User: What surface of the target does this 89-residue minibinder cover? The target is a ribbon-helix-helix domain-containing protein from Alphaproteobacteria.

Target: MNTAKLVLNTPVKRNIYIAGRRTSLQLETYVWDCVDSILDYENLSLSMLCTELKIRSGRLRMAQAIRLFILIYFRTMSKAMNPYQEGADLVRSPPAARFNCLIEALQILSQRAPRA

Starting binder: MNALEILAVAHDYIDDFIEDDDDDIELLQVIAEEAYEALKAFTSDKDLIDAFEDVLTKINKAKSADLAKEFAKALQSAIDFLEKEEEES

Structure prediction before any mutation:
Amino acid sequence: MNTAKLVLNTPVKRNIYIAGRRTSLQLETYVWDCVDSILDYENLSLSMLCTELKIRSGRLRMAQAIRLFILIYFRTMSKAMNPYQEGADLVRSPPAARFNCLIEALQILSQRAPRA
Amino acid sequence: MNALEILAVAHDYIDDFIEDDDDDIELLQVIAEEAYEALKAFTSDKDLIDAFEDVLTKINKAKSADLAKEFAKALQSAIDFLEKEEEES
């Protein structure tokens, strides 16, 4: 593992509020960078995102839900930026980037997360 | 965001799964499938995708989470491959 990867994977703890309750969340620096990118692009607070994930994540702990959400969100965004993917009907497919990668990713998480 | 970054997130996830000695086969299958879908969204390298798909097929047929370490090795191999390509650009 090179030194750049080691530095980016340093654990970082943040305190957040979910439904009025203070919760501690520890993720690697790189994962926080991904979260922060999503929050900035979607104009969303961390507490709001975590509240939505809590509702949809089944038996996942919050750190697990965030990592799964990151995977889903960025693949959804990638597909929205490339509307000509295999099997896509351009005329009938709305540009996903205009209508909500966030909502689509949350819906997929709700469908894919293991149930409690 | 690129394929290397996405695979790093998936690798961190599976490392946490292994460290916790997690036996949740349903969760492992979800992690593996979402990592595979994310990989396909960021690379078109057929050999890499096919190798990953082979491991995913084993995990989808598995009855326990004992393939988590094999999956982590596949993620690391993909990361190593992509890092090598980036250096040789």

Reply: It covers a largely helical patch where target Tyr30, Leu68, Leu71 and Phe74 offer hydrophobic surface, bordered by Arg59, Arg61, Arg67, Arg75 and Arg112. The binder's first two helices lie across it. Every structure and outcome here comes from a computed prediction of the interface, with nothing measured in a lab.

User: Taking that binder as the working design, is D12S/Y13F/D16E/F71A harmful or helpful to the complex?

Reply: Neither; it is predicted to be roughly neutral and is not kept. In helix 1, Ser12 replaces a charge clash with target Glu28 by hydrogen bonds to Glu28 and Arg67. However, Phe13 loses a hydrogen bond to target Gln64, and Glu16 a salt bridge to target Arg61, so the effects may cancel.

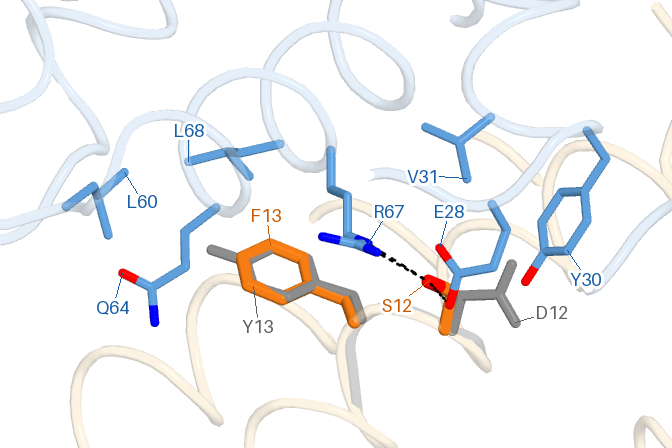
Y13F and D12S near target Glu28, Gln64 and Arg67, with old side chains gray, new ones orange and target residues blue. The close-ups each come from a single predicted structure, whose polar contacts are dashed; the text counts only contacts that most of the models share.

User: Should E37A/A38K be considered a gain-of-binding variant?

Reply: No, predicted binding falls sharply. In helix 2, Ala37 gives up the glutamate's contact with target Arg75, Lys38 finds no lasting partner, and the binder shifts. Removing an acid and adding a base beside an arginine is probably a poor electrostatic match.

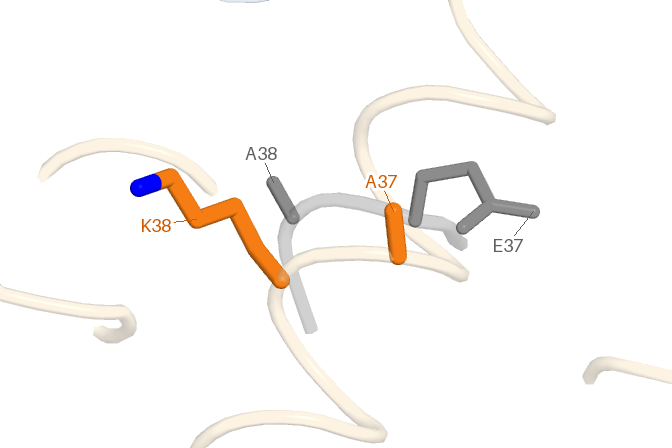
A38K and E37A, with the old binder overlaid on the new pose and no target residue near enough to draw.

User: Rank M1F/L27E/E34V/E37W against the working design: which binds more strongly?

Reply: The working design, by a wide predicted margin. Val34 cannot keep the salt bridges to target Arg75 and Arg112, and Glu27 abandons the leucine's contacts with target Leu60 and Pro114. The binder moves, plausibly because helix 2 loses several anchors together.

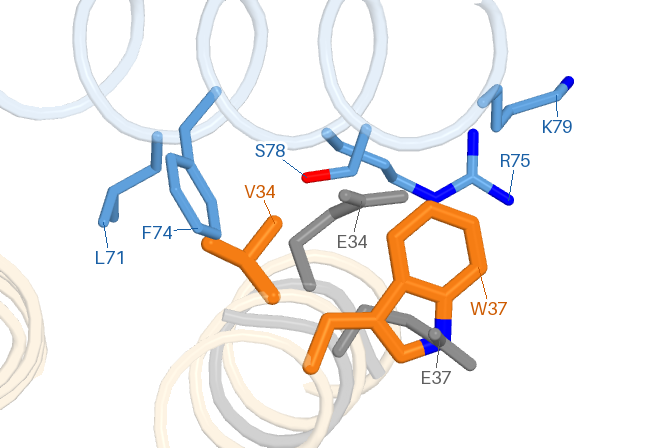
E34V and E37W near target Leu71, Phe74 and Arg75, with the old binder overlaid on the new pose.

User: How does Y13F/V30I/K63A/E83K affect the thermodynamic favourability of binding?

Reply: It is essentially unaffected in the prediction, so the starting design stays. Phe13 still rests against target Gln64, Arg67 and Leu68, suggesting that the tyrosine hydroxyl is dispensable. The same may hold for the salt bridge from helix 4 to target Lys5, which E83K removes.

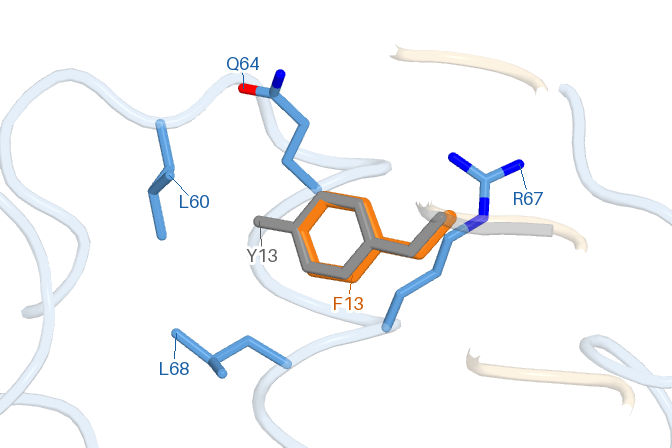
Y13F beside target Gln64, Arg67 and Leu68.

User: Does M1I/D12N/A38G/I79D harm or help the complex?

Reply: It is predicted to harm it. Asn12 hydrogen-bonds to target Arg67, but Ile1 trades target Cys34 for Met77, and binder Ala41 leaves target Arg75. Glycine at 38 might also loosen helix 2, though no single cause is isolated.

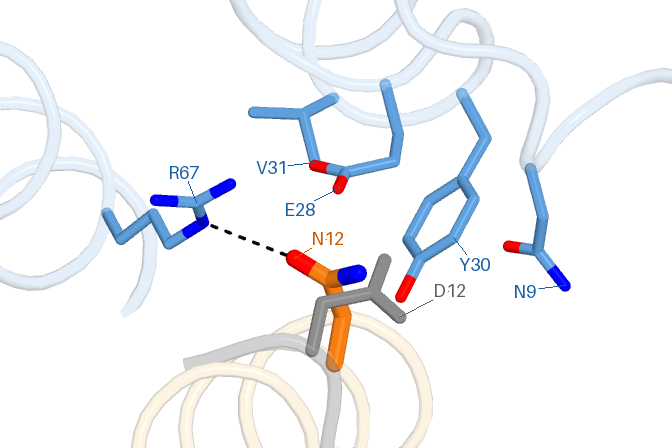
D12N near target Glu28, Tyr30 and Arg67.

User: Is A8M/Y13F/A38T/A41L a gain-of-binding variant?

Reply: Yes, it gains predicted binding and becomes the working design. Met8 lies against target Tyr30 and Leu41 against target Arg75, as the alanines did, while Thr38 only grazes target Leu71. The longer side chains may bury more surface, but the credit belongs to the whole set.

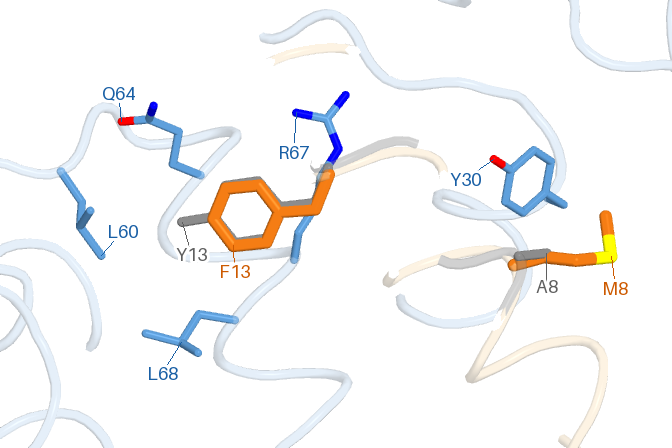
Y13F and A8M with target Tyr30, Gln64, Arg67 and Leu68.

User: Which binds more strongly, I6Y/L41K or the working design?

Reply: The working design is predicted to be far stronger. Tyr6 meets target Leu71 where isoleucine met Phe74, and Lys41 swaps packing against target Arg75 for a hydrogen bond to Ser78. The binder repositions, perhaps to accommodate the ring, and its Val30 and Glu34 leave target Leu68.

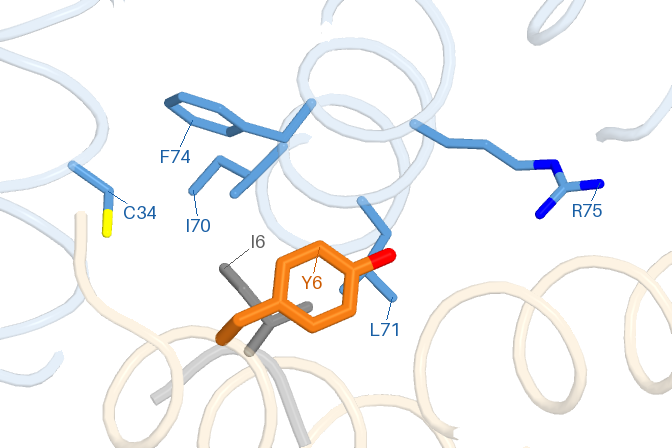
I6Y near target Ile70, Leu71 and Phe74.

User: What does A10E/E37Q do to the favourability of binding?

Reply: Computed favourability goes down. Position 10 still touches target Leu71 and position 37 target Arg75, but the chemistry seems less suitable: a charge now sits against a leucine, while the arginine loses an acidic neighbour.

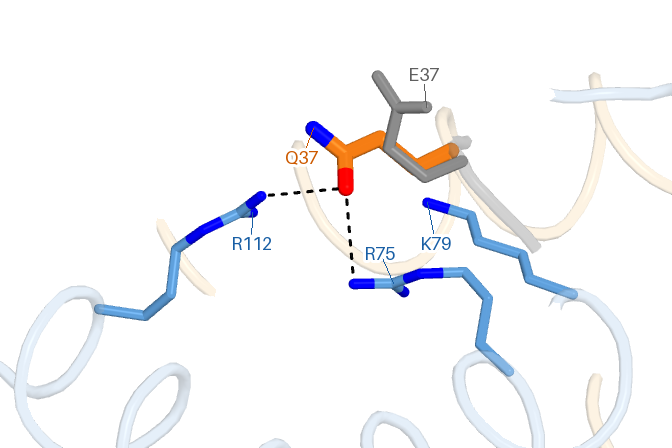
E37Q near target Arg75, Lys79 and Arg112.

User: Is I6W/F42S harmful or helpful?

Reply: Harmful, according to the prediction. Trp6 keeps contact with target Phe74, but Ser42 loses the phenylalanine's hold on that ring, and binder Met1 also lets go of it. Leaving Phe74 less covered is a likely cost.

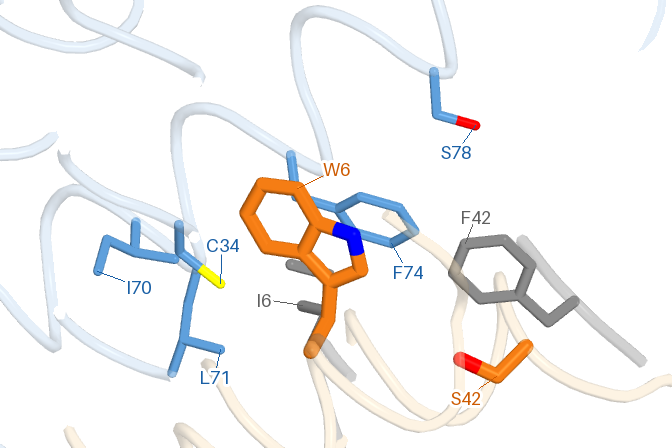
I6W and F42S around target Leu71, Phe74 and Ser78.

User: Does M1W/F13D count as a gain of binding?

Reply: No, predicted binding is about level, and the pair is not kept. Trp1 spreads over target Ser37, Ile38, Tyr73 and Phe74. Asp13 forms a salt bridge to target Arg67 as binder Asp12 loses its own, which may amount to an even trade.

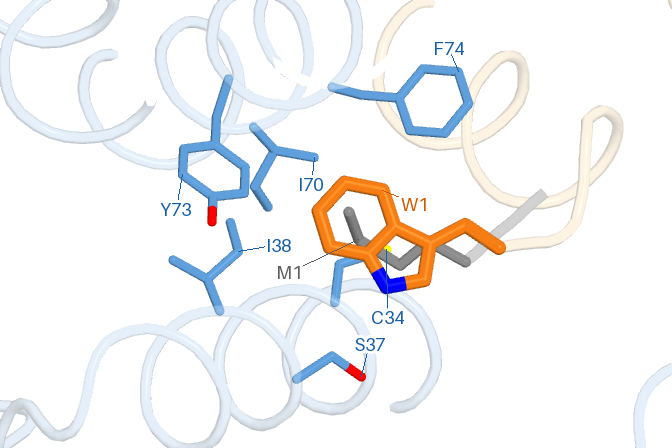
M1W beside target Ser37, Ile38, Tyr73 and Phe74.

User: How does M1Y/V9T/A10M/D22Y rank against the working design?

Reply: Its modelled binding is much weaker. Thr9 retains target Arg67 but loses the valine's contacts with Tyr30 and Ile70, and binder Glu34 lifts off target Leu71 and Ile72. Tyr1 and Met10 keep their predecessors' partners. A hydroxyl at 9 may suit this hydrophobic spot poorly.

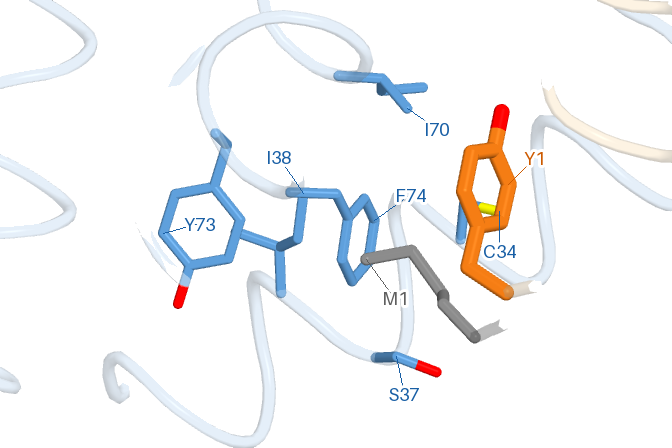
M1Y near target Cys34 and Phe74.

User: How is binding favourability affected by V30I/T57E?

Reply: It is predicted to stay about the same, so neither substitution carries forward. Ile30 keeps target Leu68 and exchanges Arg112 for Pro114, while position 57, in helix 3, has no stable target contact in either form.

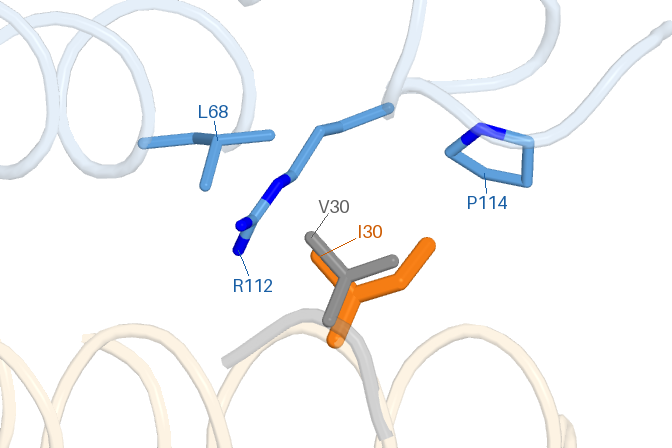
V30I among target Leu68, Arg112 and Pro114.

User: Would M8W/D24W help or harm the complex?

Reply: The predicted harm is large. Trp8 keeps target Tyr30 and adds Lys5, but in the loop, Trp24 forfeits the salt bridge to target Arg59. Binder Asp23 takes over that pairing, so the contacts do not fully explain the drop.

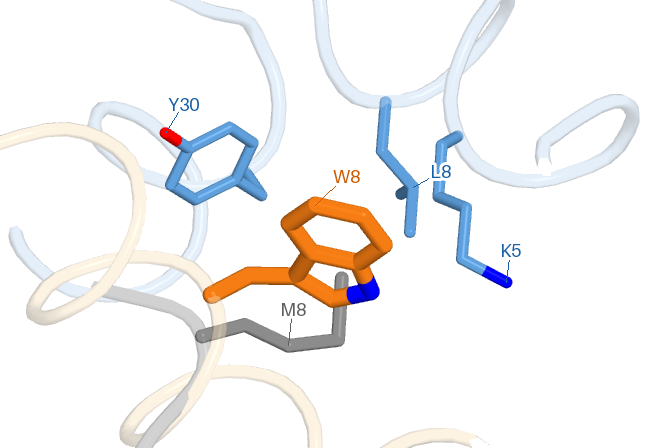
M8W beside target Lys5, Leu8 and Tyr30.

User: Should I6Y/D24V be called a gain-of-binding variant?

Reply: No, it is expected to lose a great deal of binding. Tyr6 touches target Leu71 as well as Phe74, but the binder shifts, and its positions 24 and 26 both lose salt bridges to target Arg59. Either bulk at 6 or the missing acid could be responsible.

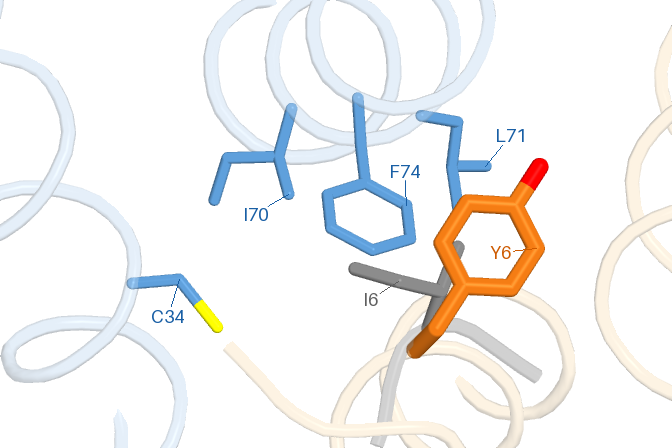
I6Y with target Cys34, Ile70, Leu71 and Phe74.

User: Between D12S/V30T and the working design, which binds more strongly?

Reply: The variant is predicted to be stronger and becomes the working design. Ser12 gives up a salt bridge to target Arg67 but hydrogen-bonds to both Arg67 and Glu28, ending the charge clash with the latter. Thr30 keeps target Arg112 and leaves Leu68. Relieving repulsion may help, although D12S is also in the neutral first round, so its companions seem to matter.

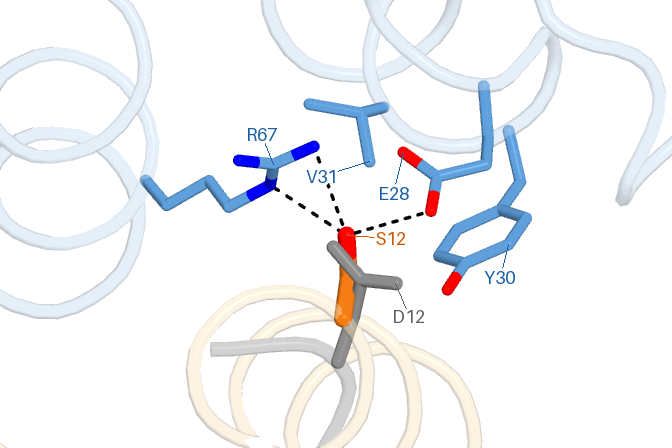
D12S near target Glu28, Tyr30 and Arg67.

User: What happens to thermodynamic favourability with I6V/F17M?

Reply: It goes up in the prediction, and both substitutions join the working design. Ile6 by now only brushes target Leu71, whereas Val6 settles against Leu71 and Phe74. The smaller side chain may seat helix 1 better. Position 17 has no persistent target contact either way, but could act indirectly.

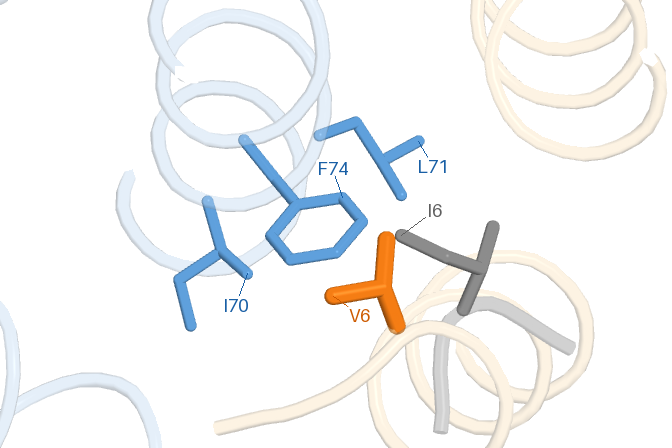
I6V beside target Ile70, Leu71 and Phe74.

User: Is V9Y/T38W harmful or helpful to the complex?

Reply: Very harmful, as modelled. Tyr9 and Trp38 add hydrogen bonds to the target backbone at Arg67 and Leu71, respectively. Yet Met8 loses target Tyr30, and Ser12 its hydrogen bond to target Arg67. The large rings probably make their contacts at their neighbours' expense.

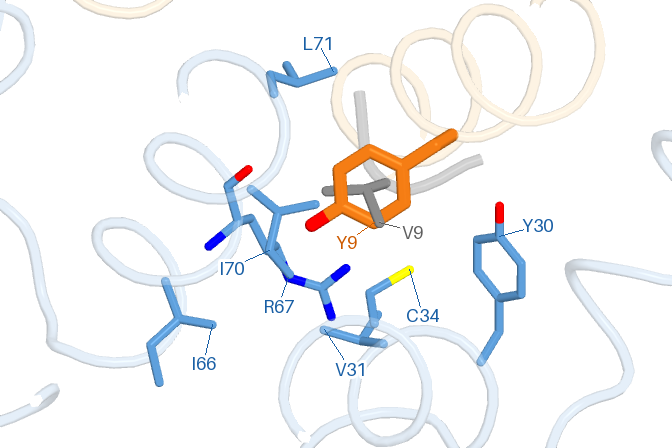
V9Y among target Tyr30, Arg67, Ile70 and Leu71.

User: Does E5L/E34T qualify as a gain-of-binding variant?

Reply: No, it loses predicted binding. Leu5 removes a charge clash with target Asp33, but Thr34 drops the salt bridge to target Arg75 and contact with Ile72, hydrogen-bonding to Arg112 instead. Binder Glu37 pairs with both arginines, apparently without making up the difference.

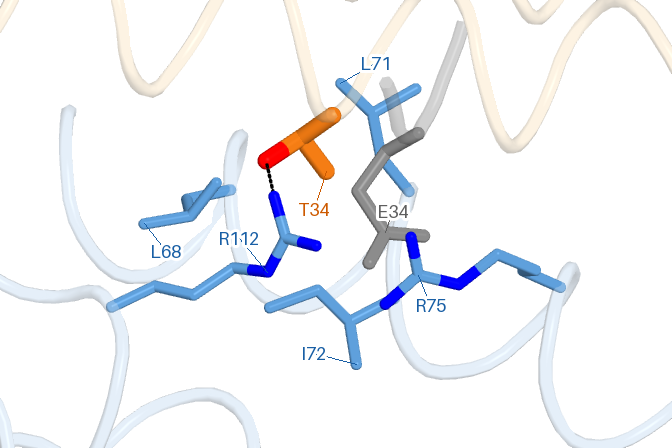
E34T near target Leu71, Ile72, Arg75 and Arg112.

User: Which design is best overall?

Reply: The one combining I6V/A8M/D12S/Y13F/F17M/V30T/A38T/A41L. It is predicted to bind far better than the start, with a confidently modelled interface.

Its sequence: MNALEVLMVAHSFIDDMIEDDDDDIELLQTIAEEAYETLKLFTSDKDLIDAFEDVLTKINKAKSADLAKEFAKALQSAIDFLEKEEEES

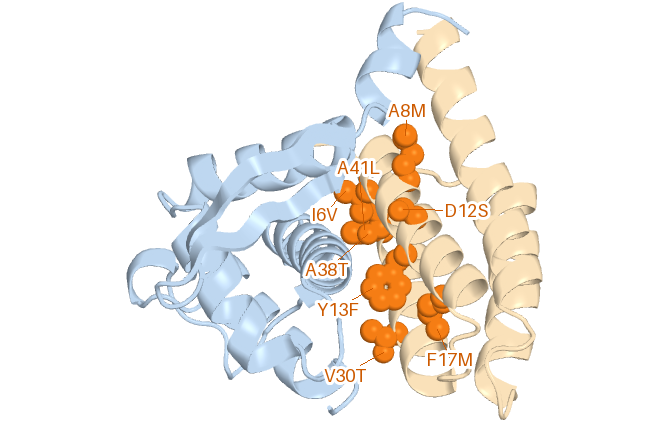
The whole final complex, with the target pale blue, the binder pale orange and side chains that differ from the start as orange spheres.

User: What does this target want from a binder?

Reply: The predictions favor a closely fitted hydrophobic centre with an acidic rim, though substitutions always come in groups here, so each preference is an inference. In the centre, compact Val6, Val9 and Ala10 cover target Leu71, Met8 lies on target Tyr30, and Met1, Thr38 and Phe42 surround target Phe74, with Leu41 on nearby target Ser78.

At the rim, Asp16 and Asp20 pair with target Arg61, Asp22 and Asp24 with target Arg59, and Glu33, Glu34 and Glu37 with target Arg112, Arg75 and Lys79, respectively. Position 12, between target Glu28 and Arg67, appears to suit a small, neutral hydrogen-bonding side chain such as serine. Binder positions 13 and 30 look more tolerant.

The predictions argue against aromatic rings at binder positions 6 and 9, polarity at 9 and 10, lysine or tryptophan at 38, and removing Phe42 or the acids at 24, 34 and 37.